# Mutating a minibinder against a GCN5-like N-acetyltransferase

The target was a GCN5-like N-acetyltransferase domain-containing protein from Betaproteobacteria.

Target sequence: MITIRPATPEDLPALFAYLGEQLAENGRDGLLFQPMAPTTEGVPLAMRERFSAGMTSSPGHPGWRHVWIALDDDGAIAGHIDLRGRPEPASSHRTLLGMGVRHDLRRAGIGTRLVQEALAWARASGFAWVDLEVLSQNHKARALYVRMGFVETGEVPDLYRIEGQSIGAVSMSLRM

Starting minibinder: SEETMEERVARLAHKAVFYEGSDEQREAIRELRELIKRATPEERRKIIKIIAEMIRSASENWF

This is the structural model for those sequences.
């Protein structure tokens, strides 16, 4: 039903279309998932380059990124998760996590399966920690990450001001 | 297909921002300077926008 696999460069056009749809629907029903205003301009070229260059880089190289996609029965992308390097060489034992699930498919299971896949890879790859940031108002994602073993390490209130809204962010970490 | 000016700028900006201390970073910065020097005003605006977006992306998460 839902298939999860690593993304390849051939997946990038579909992935960018999917991410562009997420950016256009960000703030749907008054709930932001990304720290930016909604946009219909698609994924910025800078971010597209980070994905394409990162996916062809090995962990430990500048800008590395490993991406998984969740596919529905029609082969459409239902969600994604990535792990990527932190910028500082002294933090190379840690990896950053980012995830999204399509709005109409945010039922139990897809987010959990994506996190399980990324964590299994991080453990097999020898990372000591996985880190993430999530918007304070995203209570469902925060609850999911707690169930997966992440601990909230801090909250920065009023970190973003987006379309007149004050939005905080929570940092979370998992020790492998 | 052939790399557009914007695609080349994104590739060079990625190296300029993330390849700190490398020969690749130094060469990318040099190439960006040359592109800016020869750019029309419209091209220069696009180049600077892409570079600024790459710099901001270093501290942003997409999730």
């Amino acid at each position: 039903m839902i298939t999860i696999r690593p993304a390849t460069p051939e997946d990038l056009p579909a992935l960018f279309a999917y991410l562009g749809e997420q950016l256009a629907e960000n703030g749907r029903d008054g709930l932001l998932f990304q720290p930016m205003a909604p946009t219909t301009e698609g994924v910025p070229l800078a971010m597209r380059e980070r994905f394409s260059a990162g996916m062809t880089s090995s962990p430990g190289h500048p800008g590395w990124r490993h991406v998984w996609i969740a596919l529905d029965d029609d082969g459409a992308i239902a969600g994604h998760i990535d792990l990527r390097g932190r910028p500082e060489p002294a933090s190379s034992h840690r990896t950053l996590l980012g995830m999204g699930v399509r709005h109409d498919l945010r039922r139990a299971g897809i987010g959990t399966r994506l996190v399980q896949e990324a964590l299994a890879w991080a453990r097999a790859s020898g990372f000591a920690w996985v880190d993430l940031e999530v918007l304070s108002q995203n209570h469902k994602a925060r609850a999911l990450y707690v169930r997966m073993g992440f601990v909230e390490t801090g909250e920065v209130p009023d970190l973003y001001r987006i379309e007149g809204q004050s939005i905080g962010a929570v940092s979370m970490s998992l020790r492998m | 297909s052939e790399e557009t000016m914007e695609e080349r700028v994104a590739r060079l900006a990625h190296k300029a921002v993330f390849y700190e201390g490398s020969d690749e970073q130094r060469e990318a910065i040099r190439e960006l300077r040359e592109l800016i020097k020869r750019a029309t005003p419209e091209e220069r605006r696009k180049i600077i926008k892409i570079i600024a977006e790459m710099i901001r992306s270093a501290s942003e998460n997409w999730f």

All structures and binding outcomes here were predicted by computation, and none was measured.

## Design 1: A10G+M54F

A10G+M54F scored far below the starting design, which remained the running best. Ala10 in binder helix 1 had rested against target Leu45 and Glu49, and Met54 in helix 3 against target Ala46, Glu49 and Arg50. The mutant could not be placed reliably. Glycine may have loosened the helix, or the rigid phenylalanine may have crowded a site that suited flexible methionine.

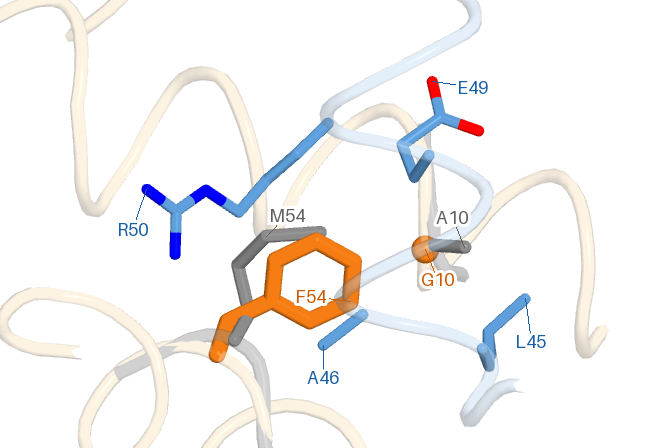
M54F and A10G are shown near target Leu45, Ala46, Glu49 and Arg50, with old side chains gray, new ones orange and target residues blue. Throughout, dashed lines are the polar contacts of just the one model drawn; the description keeps to bonds found in a majority of the models.

## Design 2: R11L+E53N

R11L+E53N was computed to be strongly unfavorable and was discarded. Binder Arg11 in helix 1 had only grazed target Glu49, and Glu53 in helix 3 had just reached target Pro44 and Ala46. Both mutations removed a charge, but such faint contacts did not explain so large a loss, and no trustworthy pose emerged.

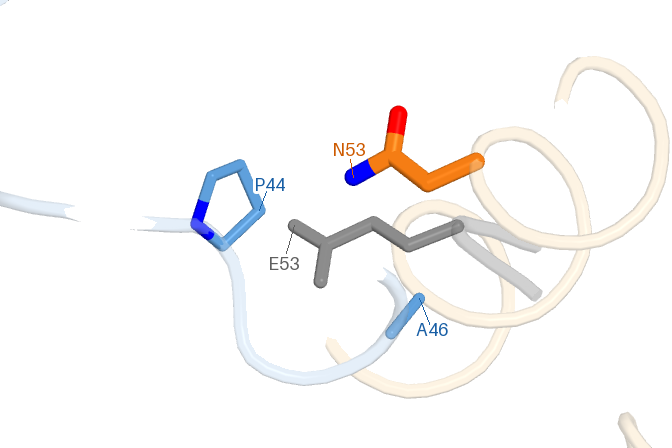
E53N is shown beside target Pro44 and Ala46.

## Design 3: E53G+M54H+N61W

With E53G+M54H+N61W, the design was expected to be a weaker binder, so the start was retained. The mutations put glycine into helix 3, made the well-seated Met54 more polar, and enlarged loop residue Asn61, which had skimmed target Arg84 and Glu133. Any of these could have hurt, and the mutant's placement was too uncertain to reveal new contacts.

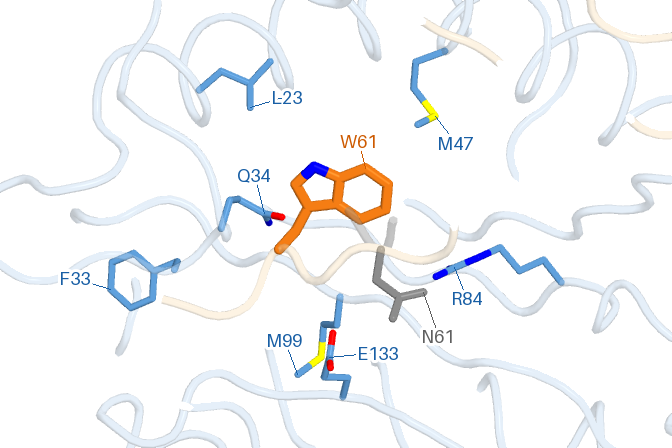
N61W is laid onto the earlier pose, near target Gln34, Arg84, Met99 and Glu133.

## Design 4: R11I+E53I+A58V

R11I+E53I+A58V scored about level with the running best and was not adopted. In a shifted pose, binder Ile11 met target Glu49, while Ile53 lay against target Pro44, Ala46 and Met47. The backbones of Ile53 and Val58, both in helix 3, hydrogen-bonded to target Arg50 and Arg84, respectively. However, binder Ser57 lost its hydrogen bonds to Arg50, so gains and losses may have cancelled.

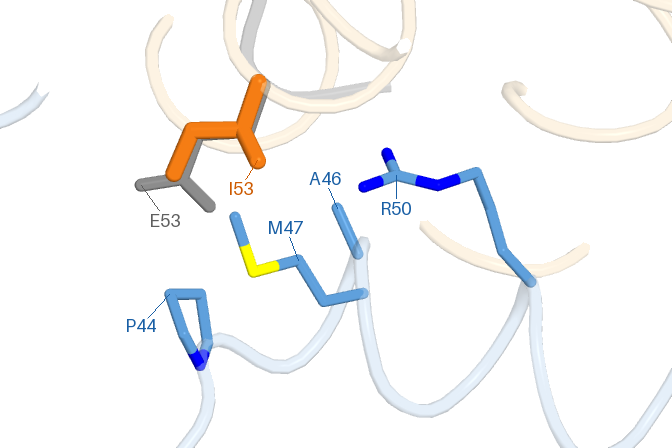
E53I is shown with target Pro44, Ala46, Met47 and Arg50, with the old binder laid onto the new pose.

## Design 5: E6G+F63M

The pair E6G+F63M was computed to be unfavorable and was dropped. Binder Glu6 in helix 1 had brushed target Leu45, and the terminal Phe63 had made a backbone hydrogen bond to target Gln34. No dependable arrangement was found for the mutant. A more flexible helix and the loss of an aromatic ring were both plausible causes.

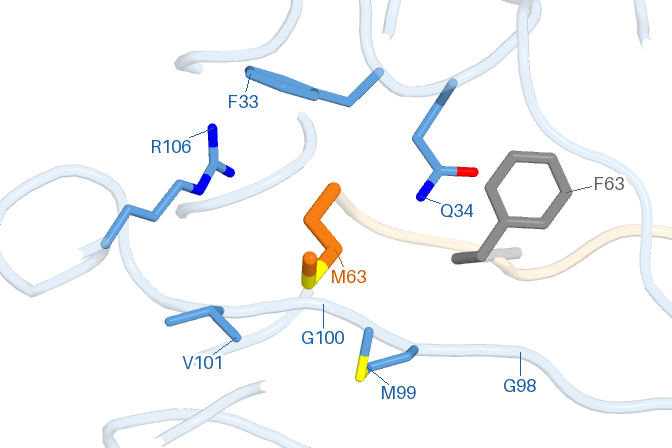
F63M is laid onto the earlier pose, near target Phe33, Gln34 and Met99.

## Design 6: E60F

E60F scored above the start and became the running best. In the binder's C-terminal loop, Glu60 had made only glancing contact with target Arg50 and Arg84. Phe60 instead settled against target Pro35, and binder Asn61 gained a hydrogen bond to the backbone of target Glu133. Aromatic rings pair well with proline, so the gain probably came from exchanging a little-used charge for useful nonpolar surface.

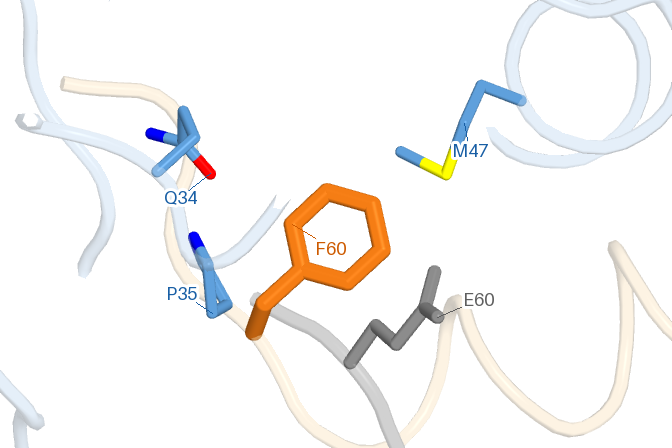
E60F is shown with target Gln34, Pro35 and Met47.

## Design 7: E42D

E42D was computed to be neutral and was not carried forward. Neither glutamate nor aspartate at this helix 3 position kept a consistent contact with the target. Binder Trp62 picked up a contact with target Gln34, but shortening a side chain away from the interface while keeping its charge apparently mattered little.

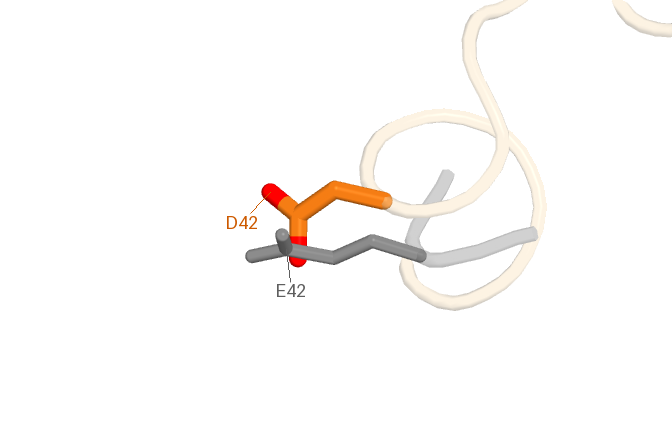
E42D is shown with no target residue near enough to draw.

## Design 8: H14F+E20Q

The design carrying H14F+E20Q was expected to be a stronger binder and became the running best. In helix 1, His14 had touched target Glu49 and Arg50, whereas Phe14 covered target Arg50, Ala53 and Gly63. In the following loop, Gln20 rested on target Pro87, which Glu20 had only skimmed. Phenylalanine may have suited the small nonpolar patch, and a neutral amide the proline, but their contributions were not separated.

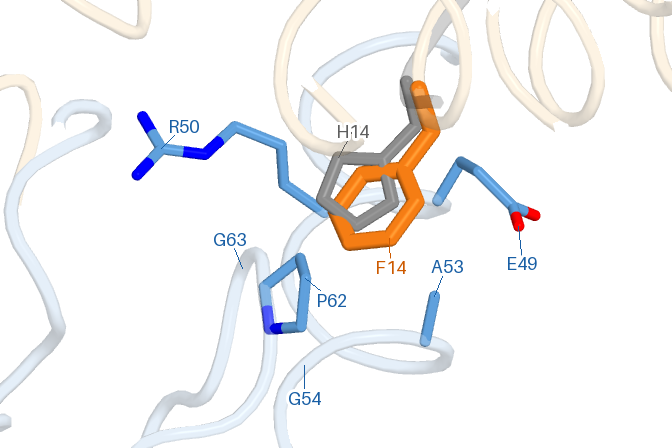
H14F is shown with target Glu49, Arg50, Ala53 and Gly63.

## Design 9: E6D+F60Y+F63Y

E6D+F60Y+F63Y scored below the running best and was set aside. Binder position 6 stayed marginal. Phe60 had by now been contacting target Pro35, Glu133, Val134, Leu135 and Tyr160, but Tyr60 merely grazed target Arg84. Tyr63 kept target Leu23 and Met47 and added Gln34, while losing Leu19, Phe51 and His80. The added hydroxyls may have been hard to accommodate in these largely nonpolar sites.

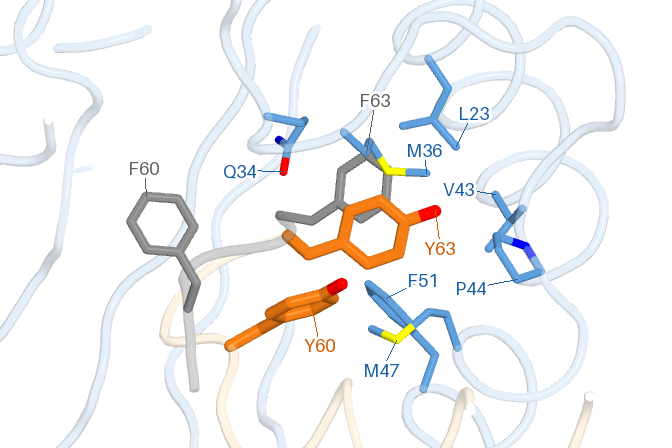
F63Y and F60Y are shown near target Leu23, Gln34, Met47 and Phe51.

## Design 10: S57L

On its own, S57L was computed to be unfavorable, and serine stayed. Binder Ser57 in helix 3 had hydrogen-bonded to target Arg50 through both backbone and side chain. Leucine kept the backbone bond and touched target Ala46, Met47 and Arg50, but binder Met54 lost its contact with Arg50. The extra nonpolar surface seemingly failed to repay the missing hydroxyl and the disturbed neighbor.

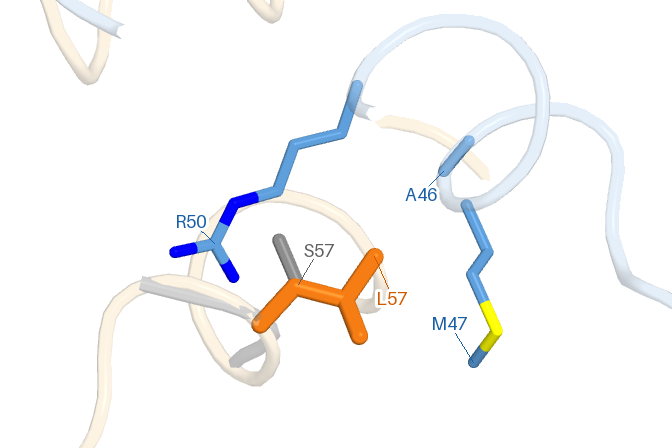
S57L is shown with target Ala46, Met47 and Arg50.

## Design 11: E53A

The E53A mutant was expected to be a weaker binder and was rejected. Binder Glu53 had lightly touched target Pro44 and Ala46, and alanine reached only Ala46. This small difference did not explain the outcome, although removing a negative charge near target Arg50 might have contributed.

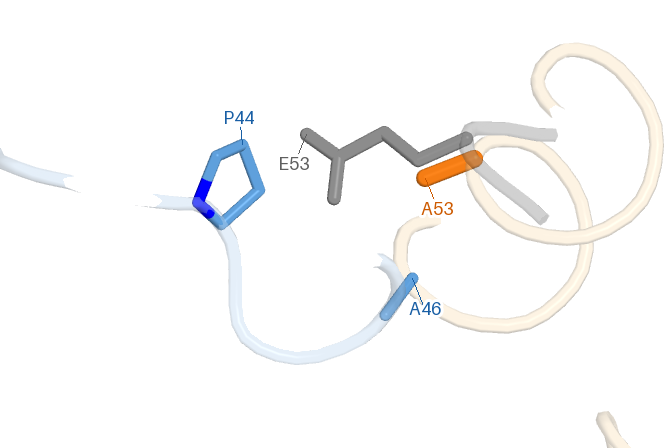
E53A is shown beside target Pro44 and Ala46.

## Design 12: Y19R+I50F

Y19R+I50F scored below the running best, which stayed unchanged. Binder loop residue Tyr19 had leaned on target Pro62, whereas Arg19 hydrogen-bonded to that proline's backbone and to target Ser57. In helix 3, Phe50 made fuller contact with target Leu45 and Ala46 than Ile50 had. Binder Phe18, however, lost target Gly63. Reduced aromatic contact with this target loop may have outweighed the additions.

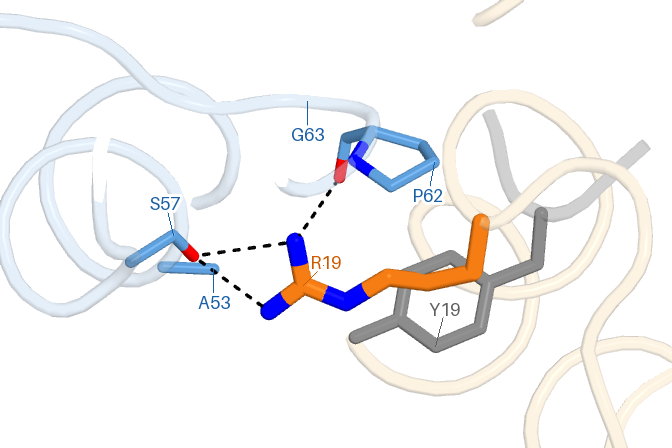
Y19R is shown with target Ala53, Ser57, Pro62 and Gly63.

## Design 13: F18Y+W62F

F18Y+W62F was computed to be favorable and gave the new running best. Tyr18 in helix 1 kept target Arg50 and Gly63 and added Pro62 and Pro87. In the terminal loop, Trp62 had touched target Met36 and Met47. Phe62 nestled among target Leu19, Gln22, Leu23, Gln34, Met47 and His80, with a hydrogen bond between its backbone and that of target Met99. The smaller ring probably entered this pocket more easily, though either mutation could have driven the gain.

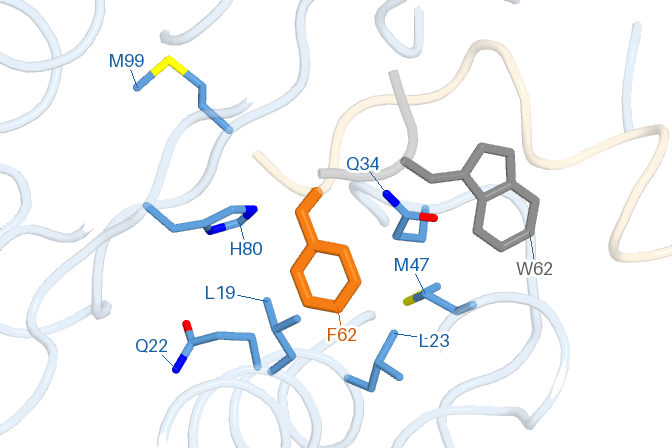
W62F is shown among target Leu19, Leu23, Met47, His80 and Met99, with the old binder laid onto the new pose.

## Design 14: Y18Q+R56A+S59Q

Y18Q+R56A+S59Q was expected to give a weaker binder and was not kept. Binder Gln18 retained only target Gly63, giving up Arg50, Pro62 and Pro87. Ala56 in helix 3 lost a faint contact with target Pro35, and loop position 59 remained peripheral near target Glu133. Losing the tyrosine's broad surface was the most visible change, though not an isolated cause.

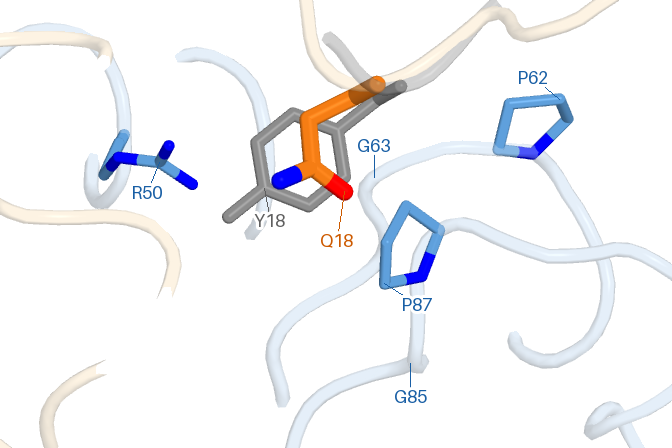
Y18Q is shown with target Arg50, Pro62, Gly63 and Pro87.

## Design 15: N61G

N61G scored about the same as the running best, which kept its asparagine. Binder Asn61 had touched target Gly98 and hydrogen-bonded to target Gln34, Met99, Glu133 and Tyr145, while glycine only brushed target Arg84 and Leu97. The contacts did not explain this tolerance. Perhaps the bonds offered little net benefit, since polar groups must shed water to form them.

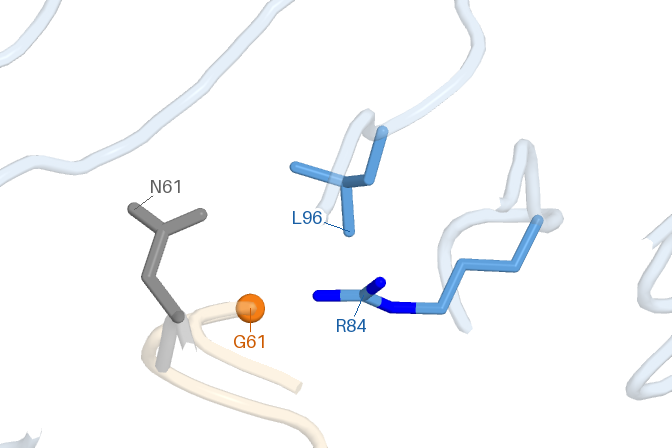
N61G is shown near target Arg84 and Leu96, with the old binder laid onto the new pose.

## Design 16: Y18D+E53M

Together, Y18D+E53M were computed to be neutral, and neither was adopted. Binder Asp18 exchanged the tyrosine's broad contacts for a salt bridge with target Arg50. Met53 lay against target Pro44 and Ala46 but lacked the backbone hydrogen bond that Glu53 had by then formed with Arg50. The charge pairing or the methionine contacts may have compensated for the missing ring.

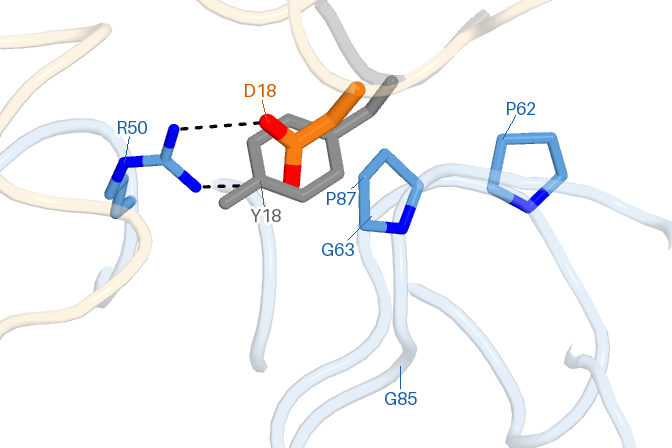
Y18D is shown with target Arg50, Pro62, Gly63 and Pro87.

## Design 17: E53D+F60S+N61G

E53D+F60S+N61G scored above the running best and replaced it. The pose shifted, and binder Asp53 touched target Ala46 and formed a salt bridge with Arg50. Ser60 and Gly61 both hydrogen-bonded to target Arg84 and Glu133. Binder Phe62 left target Leu19 and Leu23 and took over the surface around target Pro35 that Phe60 had covered. A less bulky, more flexible loop may have permitted this exchange. N61G alone had been neutral, so the gain apparently needed at least one of its partners.

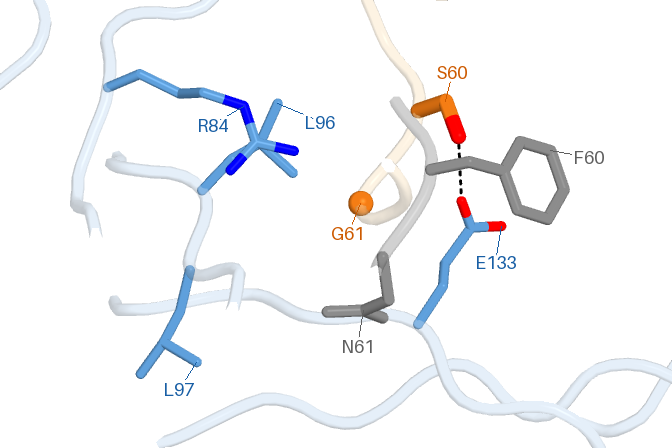
N61G and F60S are shown with target Arg84, Leu96, Leu97 and Glu133, with the old binder laid onto the new pose.

## The overall best: H14F+F18Y+E20Q+E53D+E60S+N61G+W62F

Design 17 was the overall best. It was expected to be a far stronger binder than the start, and its interface was predicted with confidence.

Final sequence: SEETMEERVARLAFKAVYYQGSDEQREAIRELRELIKRATPEERRKIIKIIADMIRSASSGFF

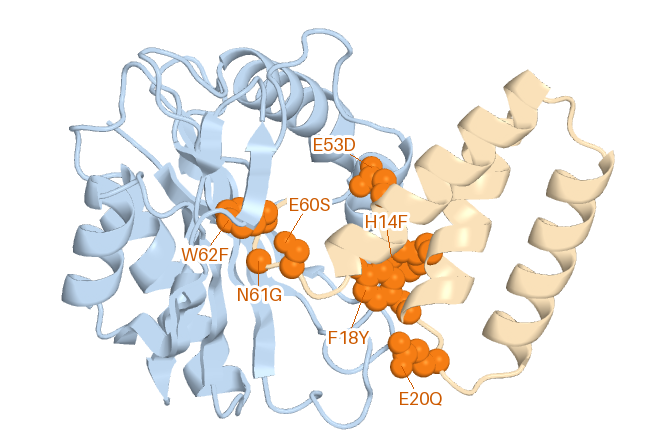
The whole final complex is shown with the target pale blue, the binder pale orange and side chains that differ from the start as orange spheres.

## What this target wants from a binder

Along binder helix 1 and the following loop, the predictions favored Ala10 against target Leu45 and Glu49, and aromatic side chains at positions 14, 18 and 19. Together, these rings covered target Arg50, Ala53, Pro62, Gly63 and Pro87, with neutral binder Gln20 also meeting Pro87.

In helix 3, they favored a group around target Arg50: acidic Asp53 for a salt bridge, flexible Met54 for nonpolar contact, and small Ser57 for a hydrogen bond.

In the terminal loop, they favored small Ser60 and Gly61 bonded to target Arg84 and Glu133. A phenylalanine suited the target patch of Pro35, Val134, Leu135 and Tyr160, whether supplied from binder position 60 or 62. Binder Phe63 occupied the site lined by target Leu19, Met47 and His80.

The clearest things to avoid were leucine at binder position 57 and alanine at 53, each computed to be unfavorable alone. Glycine in the helices, replacements for Met54, Tyr19 or Phe63, and tyrosine at 60 appeared only in unfavorable combinations, so their individual costs remained uncertain.